Designing a nanobody against a cyanobacterial GNAT acetyltransferase

A site that mixes aromatic and aliphatic side chains with charged groups and exposed backbone poses a double problem: a binder has to cover the nonpolar surface without stripping water from polar atoms that find no new partner. Here that site lay across helices, strands and loops of a GNAT family acetyltransferase from Cyanophyceae, and the binder was a nanobody (VHH).

Target sequence: MQVTLASLEDLDEVSRLFDQYRVFYNQSSDLDAATKFLQERFQNQDSTVLIARDCDRVVGFTQLYPSFSSVSMKRVWILNDLFVDALYRKQGIAKLLMNAAEQSDLF

Starting nanobody: QVQLVESGGGLVQAGGSLRLSCAVSGRIPDNYASGWFRQAPGKEREFVATIMWVFDFTLYADSVKGRFTISRDTAKNMVFLQMNSLKIEDTALYYCAVAGGPSPIRSMLLGEYLYWGQGTQVTVSS

Modelled complex:
Amino acid sequence: MQVTLASLEDLDEVSRLFDQYRVFYNQSSDLDAATKFLQERFQNQDSTVLIARDCDRVVGFTQLYPSFSSVSMKRVWILNDLFVDALYRKQGIAKLLMNAAEQSDLF
Amino acid sequence: QVQLVESGGGLVQAGGSLRLSCAVSGRIPDNYASGWFRQAPGKEREFVATIMWVFDFTLYADSVKGRFTISRDTAKNMVFLQMNSLKIEDTALYYCAVAGGPSPIRSMLLGEYLYWGQGTQVTVSS
């Protein structure tokens, strides 16, 4: 199981899981809206998404949004979303995603 | 409304162990995170450990890594802190806390917790 940076090639798989994430937060399922939202984030480069993959299946993701620290005068990334497929929970995937985010200095 | 009650504090010799418990009343949404903080006299409150309710993810302060273990029992709405190899500098009032809101993971990472307990005193003697 590996963590990689998501791109537009991953859009359909990440959108499926992002829709489930929204349902987990008590929103109605709307795959088309989820796909459009993520497509815009990728095209505008105004988020960073890391994905955990089990073979060909995306089983978890974390999404970071860009911000700034005025005191440090630096770009920072706010880890805003974390979700693991219900069938893959308690297998260390959330920790794997968080470690990958930390190692890339996205925290 | 969520209420938190800590227990298990006390006096212990350096090198000893204690197990803190936090009873959480009320409903905790699956996406929330729970944590432990501590405050020594004359110091600011500091992060100790946190755990997410549903996801398999924990964080520890560097000062307690390898010595403390956070855990939860979601069926009983309980959060625990197992403290081993206690040091004099671990003396503090220990607080249980819950992070929630629109992004509990963001709140957890920023130290922004919605609900706090009254605390349980841990005193480590030489």
């Amino acid at each position: 199981m590996q963590v990689t940076l998501a791109s537009l090639e991953d859009l359909d798989e990440v959108s499926r899981l992002f829709d489930q994430y929204r349902v987990f937060y008590n929103q109605s399922s709307d795959l088309d809206a989820a796909t459009k939202f993520l497509q815009e984030r990728f095209q505008n480069q105004d988020s960073t998404v890391l994905i955990a993959r089990d073979c060909d299946r995306v089983v978890g993701f974390t999404q970071l949004y860009p911000s700034f620290s005025s005191v440090s005068m630096k770009r920072v990334w706010i880890l805003n979303d974390l979700f693991v497929d219900a069938l893959y929970r308690k297998q260390g995937i959330a920790k794997l995603l968080m470690n990958a985010a930390e190692q890339s200095d996205l925290f | 409304q969520v209420q938190l009650v800590e227990s298990g504090g006390g006096l212990v010799q350096a090198g000893g162990s204690l197990r803190l418990s936090c009873a959480v009343s009320g409903r905790i949404p699956d996406n929330y995170a729970s944590g432990w903080f501590r405050q020594a006299p004359g110091k600011e409150r500091e992060f100790v450990a946190t755990i997410m309710w549903v996801f398999d993810f924990t964080l520890y302060a560097d000062s307690v890594k390898g010595r403390f273990t956070i855990s939860r029992d979601t069926a009983k709405n309980m959060v625990f802190l197992q403290m081993n190899s206690l040091k004099i500098e671990d003396t503090a009032l220990y607080y249980c806390a819950v992070a929630g809101g629109p992004s509990p993971i963001r709140s957890m990472l920023l130290g922004e917790y919605l609900y706090w307990g009254q605390g349980t005193q841990v005193t480590v003697s030489s």

Every structure and binding effect described here was computed, not measured. Residues are numbered sequentially along each chain, rather than by an antibody convention. A script made each candidate by mutating the incumbent, the best design up to that point.

1. L109K changed a CDR3 leucine that rested against the target's L79 and M98. In silico, the mutation was expected to lower affinity, and it was dropped. The candidate had no reliable bound pose, so its contacts were unknown. A likely cost was placing a charged amine beside nonpolar side chains.

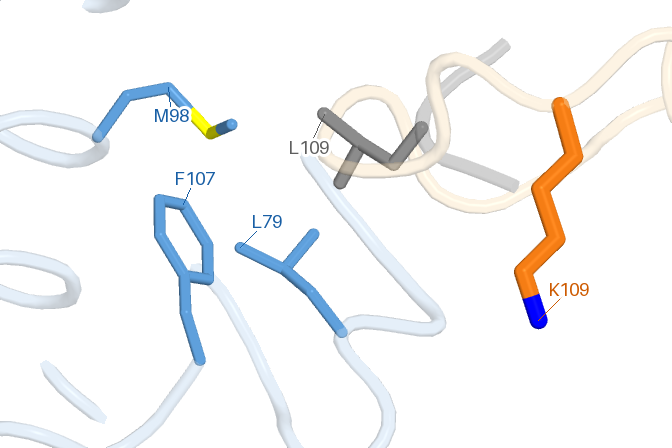
L109K laid onto the earlier pose, with the old side chain in gray, the new one in orange and target residues L79, M98 and F107 in blue. In every panel, a dashed line is a polar contact in that particular model; some don't hold up in repeat predictions, and the text doesn't count them.

2. S103D+I105R altered CDR3, where S103 hydrogen-bonded to the backbone of target N80 and I105 lay against target strand residues L79, D81 and L82. Predicted binding deteriorated versus the incumbent, and no dependable pose emerged. Aspartate may have spoiled the hydrogen bond, or arginine the leucine packing, but their effects could not be separated.

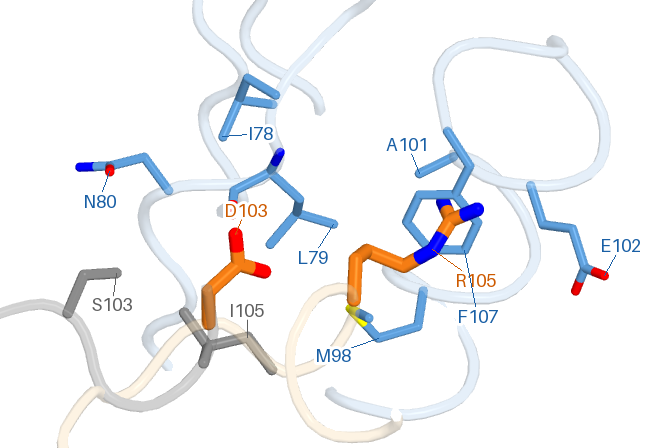
S103D+I105R laid onto the earlier pose, near target residues including I78, L79, N80 and M98.

3. F57Q replaced a CDR2 phenylalanine that touched M98 on a target helix. Computed scoring placed it below the incumbent. Its position on the target was uncertain, but methionine packs well against aromatic rings, and a polar amide was probably a poor substitute.

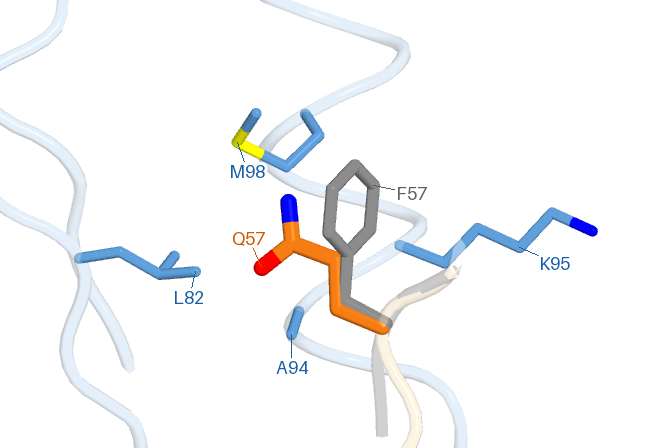
F57Q laid onto the earlier pose, with target L82, A94, K95 and M98.

4. F55A+R106K changed both CDR2 and CDR3. F55 sat among the target's F24, F83, V84 and R89, while R106 leaned on target I78. The binder bearing these mutations was predicted to underperform the incumbent and could not be placed with confidence. Losing such a well-surrounded ring was a plausible cause, although the lysine may have contributed.

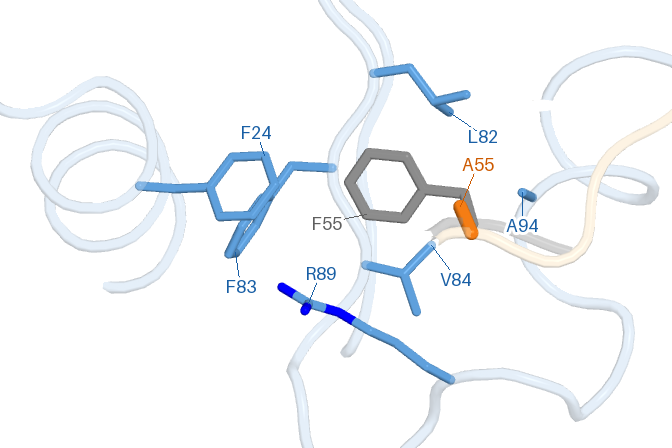
F55A laid onto the earlier pose, amid target residues including F24, F83, V84 and R89.

5. V54I+P104G enlarged a CDR2 valine that touched target R89 and removed a CDR3 proline that touched target Y25. In silico, the pair lowered the expected affinity. No trustworthy pose showed why. Glycine may have loosened the loop and lost the tyrosine contact, or isoleucine may have crowded its surroundings.

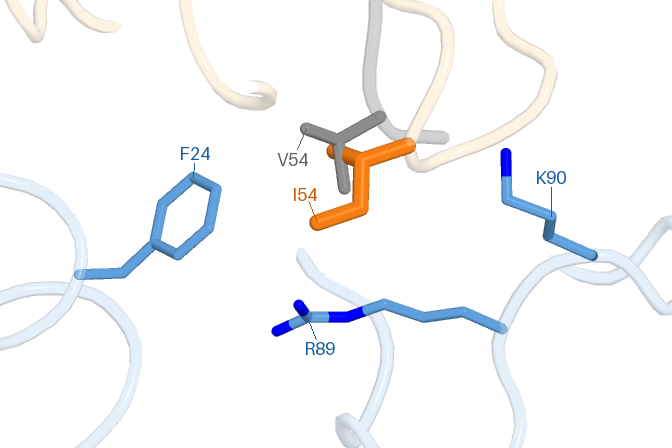
V54I with target F24, R89 and K90.

6. L109A shortened the binder leucine that met target L79 and M98. Modelled binding deteriorated versus the incumbent, with no settled pose. Because alanine carries no charge, the simplest inference covering both it and lysine was that this position benefited from leucine's nonpolar bulk.

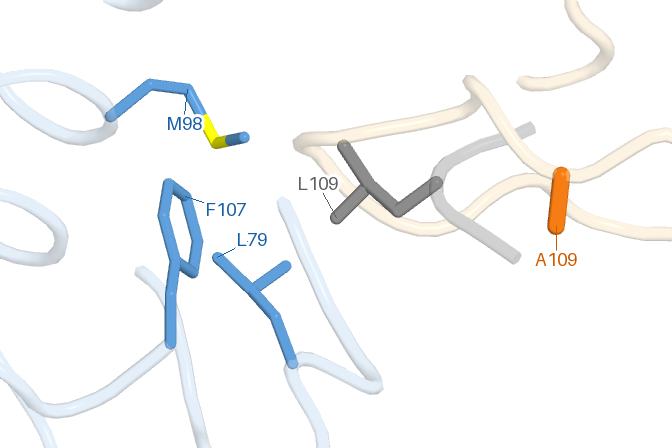
L109A laid onto the earlier pose, with target L79, M98 and F107.

7. F55T changed only the CDR2 ring held among target F24, F83, V84 and R89. Scoring put its predicted binding below the incumbent's, and its contacts could not be assigned. This candidate isolated position 55, suggesting that a small, partly polar side chain could not fill the space that phenylalanine occupied.

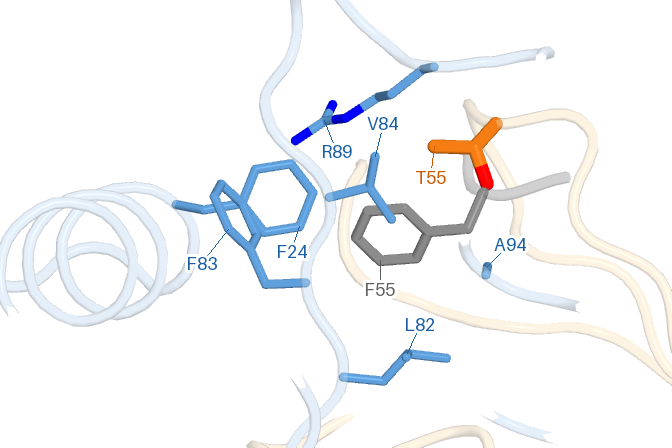
F55T with target F24, L82, F83, V84, R89 and A94.

8. S103V replaced the CDR3 serine bonded to the backbone of target N80. The binder bearing it underperformed the incumbent in the prediction and adopted no convincing pose. Valine has no hydroxyl and branches close to the main chain, so lost hydrogen bonding or crowding could have been responsible.

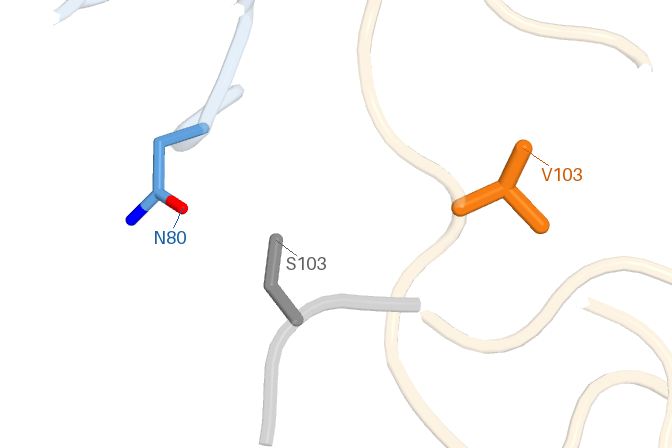
S103V laid onto the earlier pose, beside target N80.

9. D30E lengthened a CDR1 aspartate that lay against target F24. In silico, affinity was expected to stay about the same, and the incumbent was retained. Glutamate only grazed that ring, which suggested that close packing there mattered little.

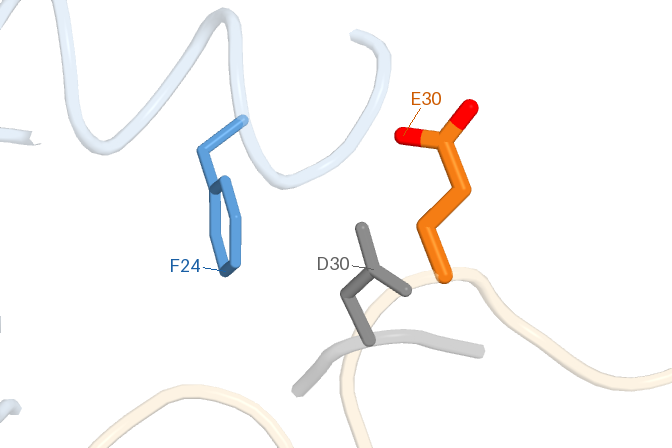
D30E beside target F24.

10. S103H+R106Y put rings into CDR3, where serine had bonded to the target's N80 backbone and arginine had touched its I78. Predicted binding deteriorated versus the incumbent, and the bound arrangement was unresolved. Histidine may have fitted poorly in place of serine, but the tyrosine's share was unknown.

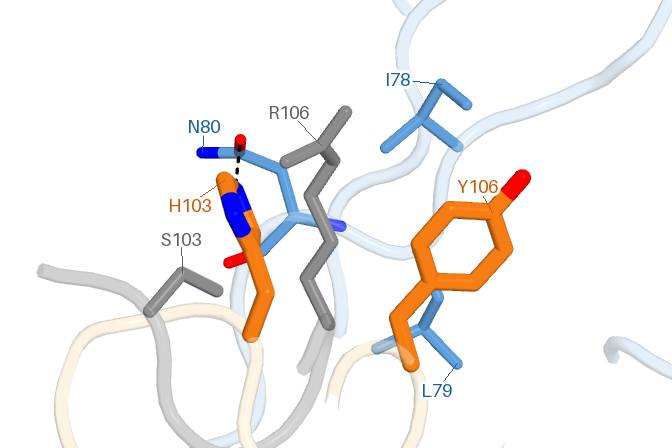
S103H+R106Y with target I78, L79 and N80.

11. D30V made the CDR1 residue next to target F24 nonpolar. Computed scoring placed it below the incumbent, without a reliable pose. Since glutamate had been tolerated, the position may have favored an acidic or water-compatible side chain, or valine's branching may have disturbed the loop. An aromatic neighbor did not make a hydrophobic residue the better choice.

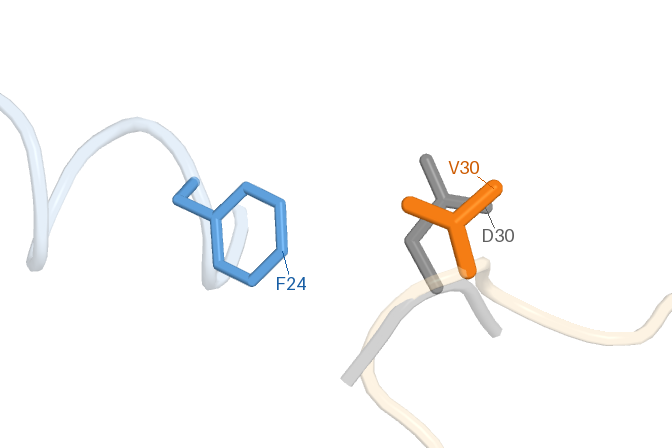
D30V beside target F24.

12. Y32D replaced a CDR1 tyrosine that had no persistent contact with the target. The binder bearing it was predicted to outperform the incumbent and took its place. The aspartate made no lasting contact either. Elsewhere, the backbone of binder W53 gained a hydrogen bond to target K90, binder D56 lost its bond to the backbone of target G92, and binder R72 no longer lay near the like charge of K90. A shift in the loops may have eased repulsion, but no contact at position 32 explained the gain.

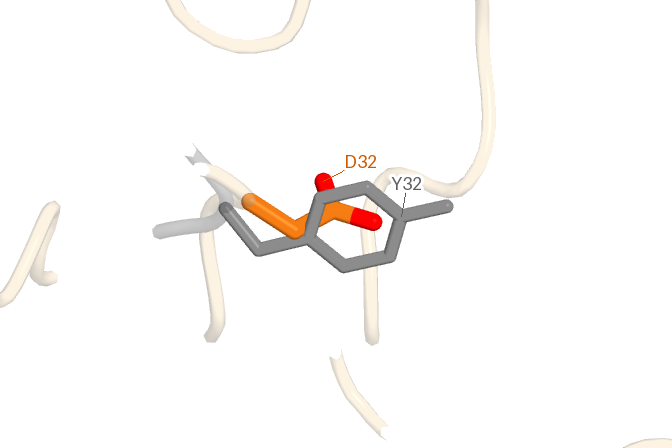
Y32D, with no target residue close enough to be drawn.

13. F55W+D56W, made on the Y32D incumbent, enlarged neighboring CDR2 residues. F55 contacted target F24, F83, V84 and R89, and D56 contacted target K90. In silico, the pair was expected to lower affinity sharply. No credible pose remained. Adjacent tryptophans may have overfilled the space, and an acid beside lysine was also lost, so neither mutation could be blamed alone.

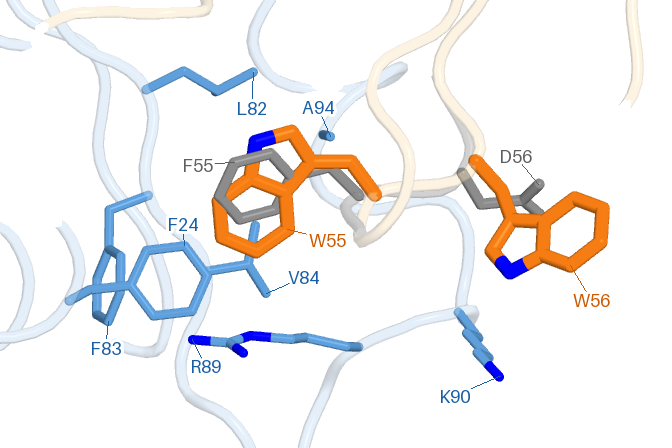
F55W+D56W with target residues including F24, F83, V84, R89 and K90.

14. N31T+F57S changed a CDR1 asparagine and the CDR2 ring on target M98. N31 had packed against target F24 and Y25, hydrogen-bonding to the backbone of F24 and through its own backbone to Y25. Modelled binding deteriorated versus the incumbent. T31 kept the packing without those bonds, and S57 touched target A94 instead of M98. Binder I105 lost target D81, and binder L109 lost target M98. Meanwhile binder L59 reached target F107, and target E102 gained a salt bridge from binder K65 but also a nearby like charge in binder D62. Uncovering M98 was a plausible cost, consistent with F57Q, though not isolated here.

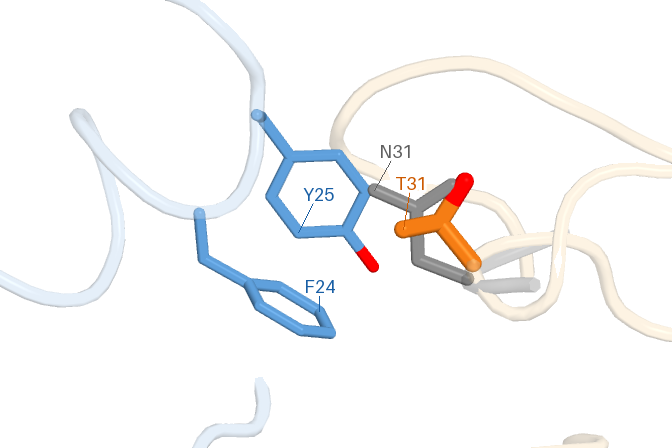
N31T with target F24 and Y25.

15. N31K changed the same asparagine, with its packing and hydrogen bonds to target F24 and Y25. Scoring placed its predicted binding above the incumbent's, so it was carried forward with Y32D. Lysine kept contact with both rings, presumably through its methylene chain, without the hydrogen bonds. Binder D56 now bonded to the target backbone at K90, Q91 and G92, while binder W53 lost its backbone bond to K90. The benefit may therefore have come partly from a reseating of CDR2.

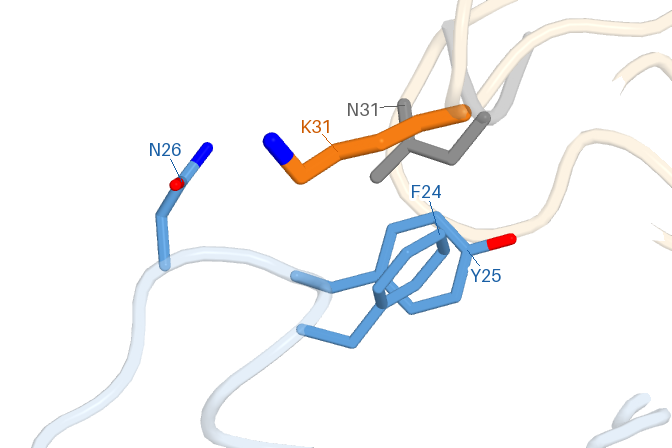
N31K with target F24, Y25 and N26.

16. I105K altered the CDR3 isoleucine that, in this incumbent, nestled among target L79, D81, L82 and M98. The binder bearing it was predicted to underperform the incumbent by a wide margin and had no dependable pose. Despite the nearby aspartate, these surroundings were mostly nonpolar, and burying a charge was probably costly. The earlier pair containing I105R fitted that reading.

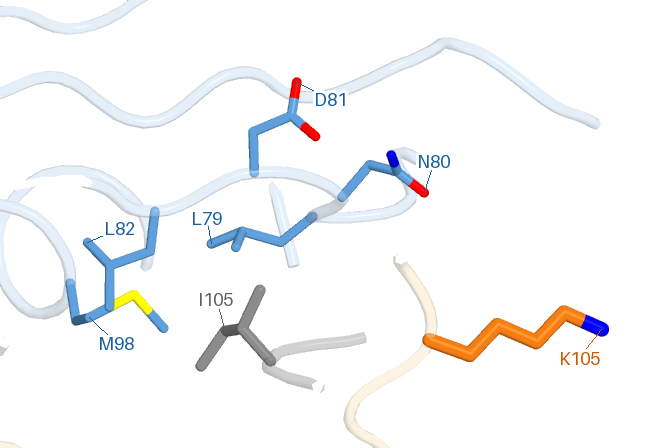
I105K laid onto the earlier pose, with target L79, N80, D81, L82 and M98.

17. S103G removed the side chain of the binder serine bonded to the backbone of target N80. In silico, it greatly lowered the expected affinity, and the pose became uncertain. Glycine could hardly cause crowding, so the common thread with valine, aspartate and histidine was loss of the small hydroxyl side chain, which may have supported both the bond and the loop's shape.

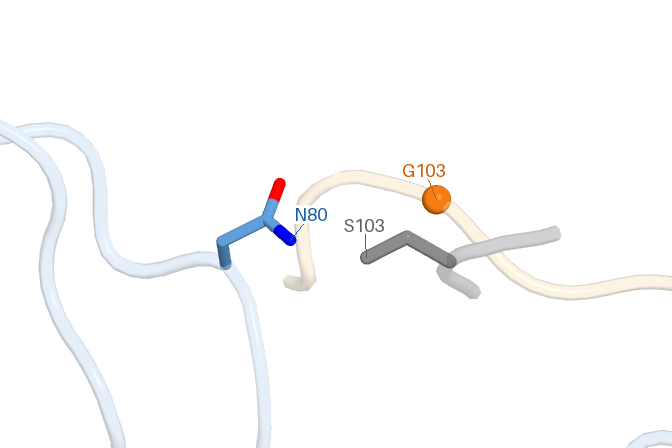
S103G beside target N80.

18. W53V+P102L changed a CDR2 tryptophan with no sustained target contact and a CDR3 proline that only brushed target Y21. Predicted binding improved over the incumbent, and both mutations were kept. The V53 backbone hydrogen-bonded to target K90, and L102 packed against target Q27. Binder F55 and F57 both reached target L82, while binder D56 exchanged its bonds to the target backbone for a salt bridge with K90. Closer seating of CDR2 and the added leucine contact could each have helped, so credit belonged to the pair.

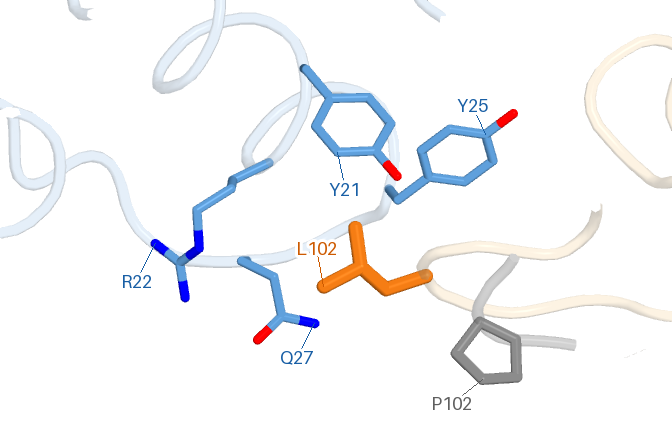
P102L with target Y21, R22, Y25 and Q27.

The best design overall carried N31K+Y32D+W53V+P102L. Its predicted binding was far better than that of the starting nanobody, and its interface was modelled with confidence.

Final nanobody: QVQLVESGGGLVQAGGSLRLSCAVSGRIPDKDASGWFRQAPGKEREFVATIMVVFDFTLYADSVKGRFTISRDTAKNMVFLQMNSLKIEDTALYYCAVAGGLSPIRSMLLGEYLYWGQGTQVTVSS

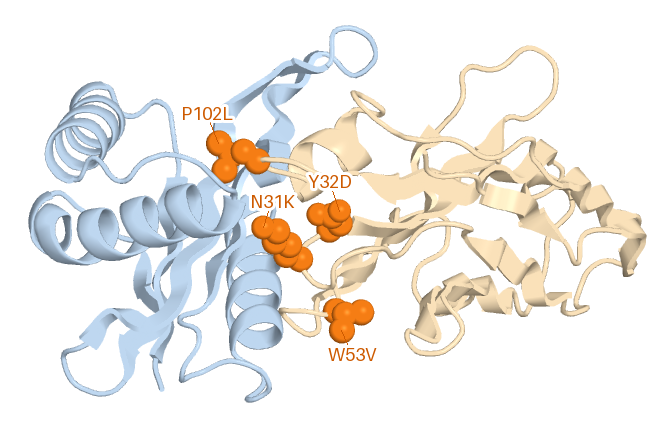
The whole final complex, with the target in pale blue, the binder in pale orange and side chains that differ from the start as orange spheres.

For this target, the predictions favored a binder that kept its nonpolar core intact. In CDR2, that meant F55 among target F24, L82, F83, V84 and R89, and F57 against target L82 and M98. In CDR3, it meant I105 on target L79 and L82. Leucine at binder position 109 and serine at 103 also fared better than every replacement tried, although their earlier contacts were not evident in the final model, where binder R106 hydrogen-bonded to target N80. Binder V54, P104 and R106 all touched the target but were changed only in pairs, so their individual needs remained open.

Around that core, the favored design set K31 along target F24 and Y25, with hydrogen bonds to both in the final model, and L102 against target Q27. It also paired charges, binder D56 with target K90 and binder K65 with target E102. Aspartate at binder position 32 seemed to help indirectly, valine at 53 was favored together with leucine at 102, and either acid served at 30.

The predictions argued against positive charge at binder positions 105 and 109, shrinking L109, small or polar replacements for F55 and F57, paired tryptophans at 55 and 56, valine at 30, and giving up S103. The predicted gains came instead from changes around the nonpolar core, which seemed to let the loops settle better on the target.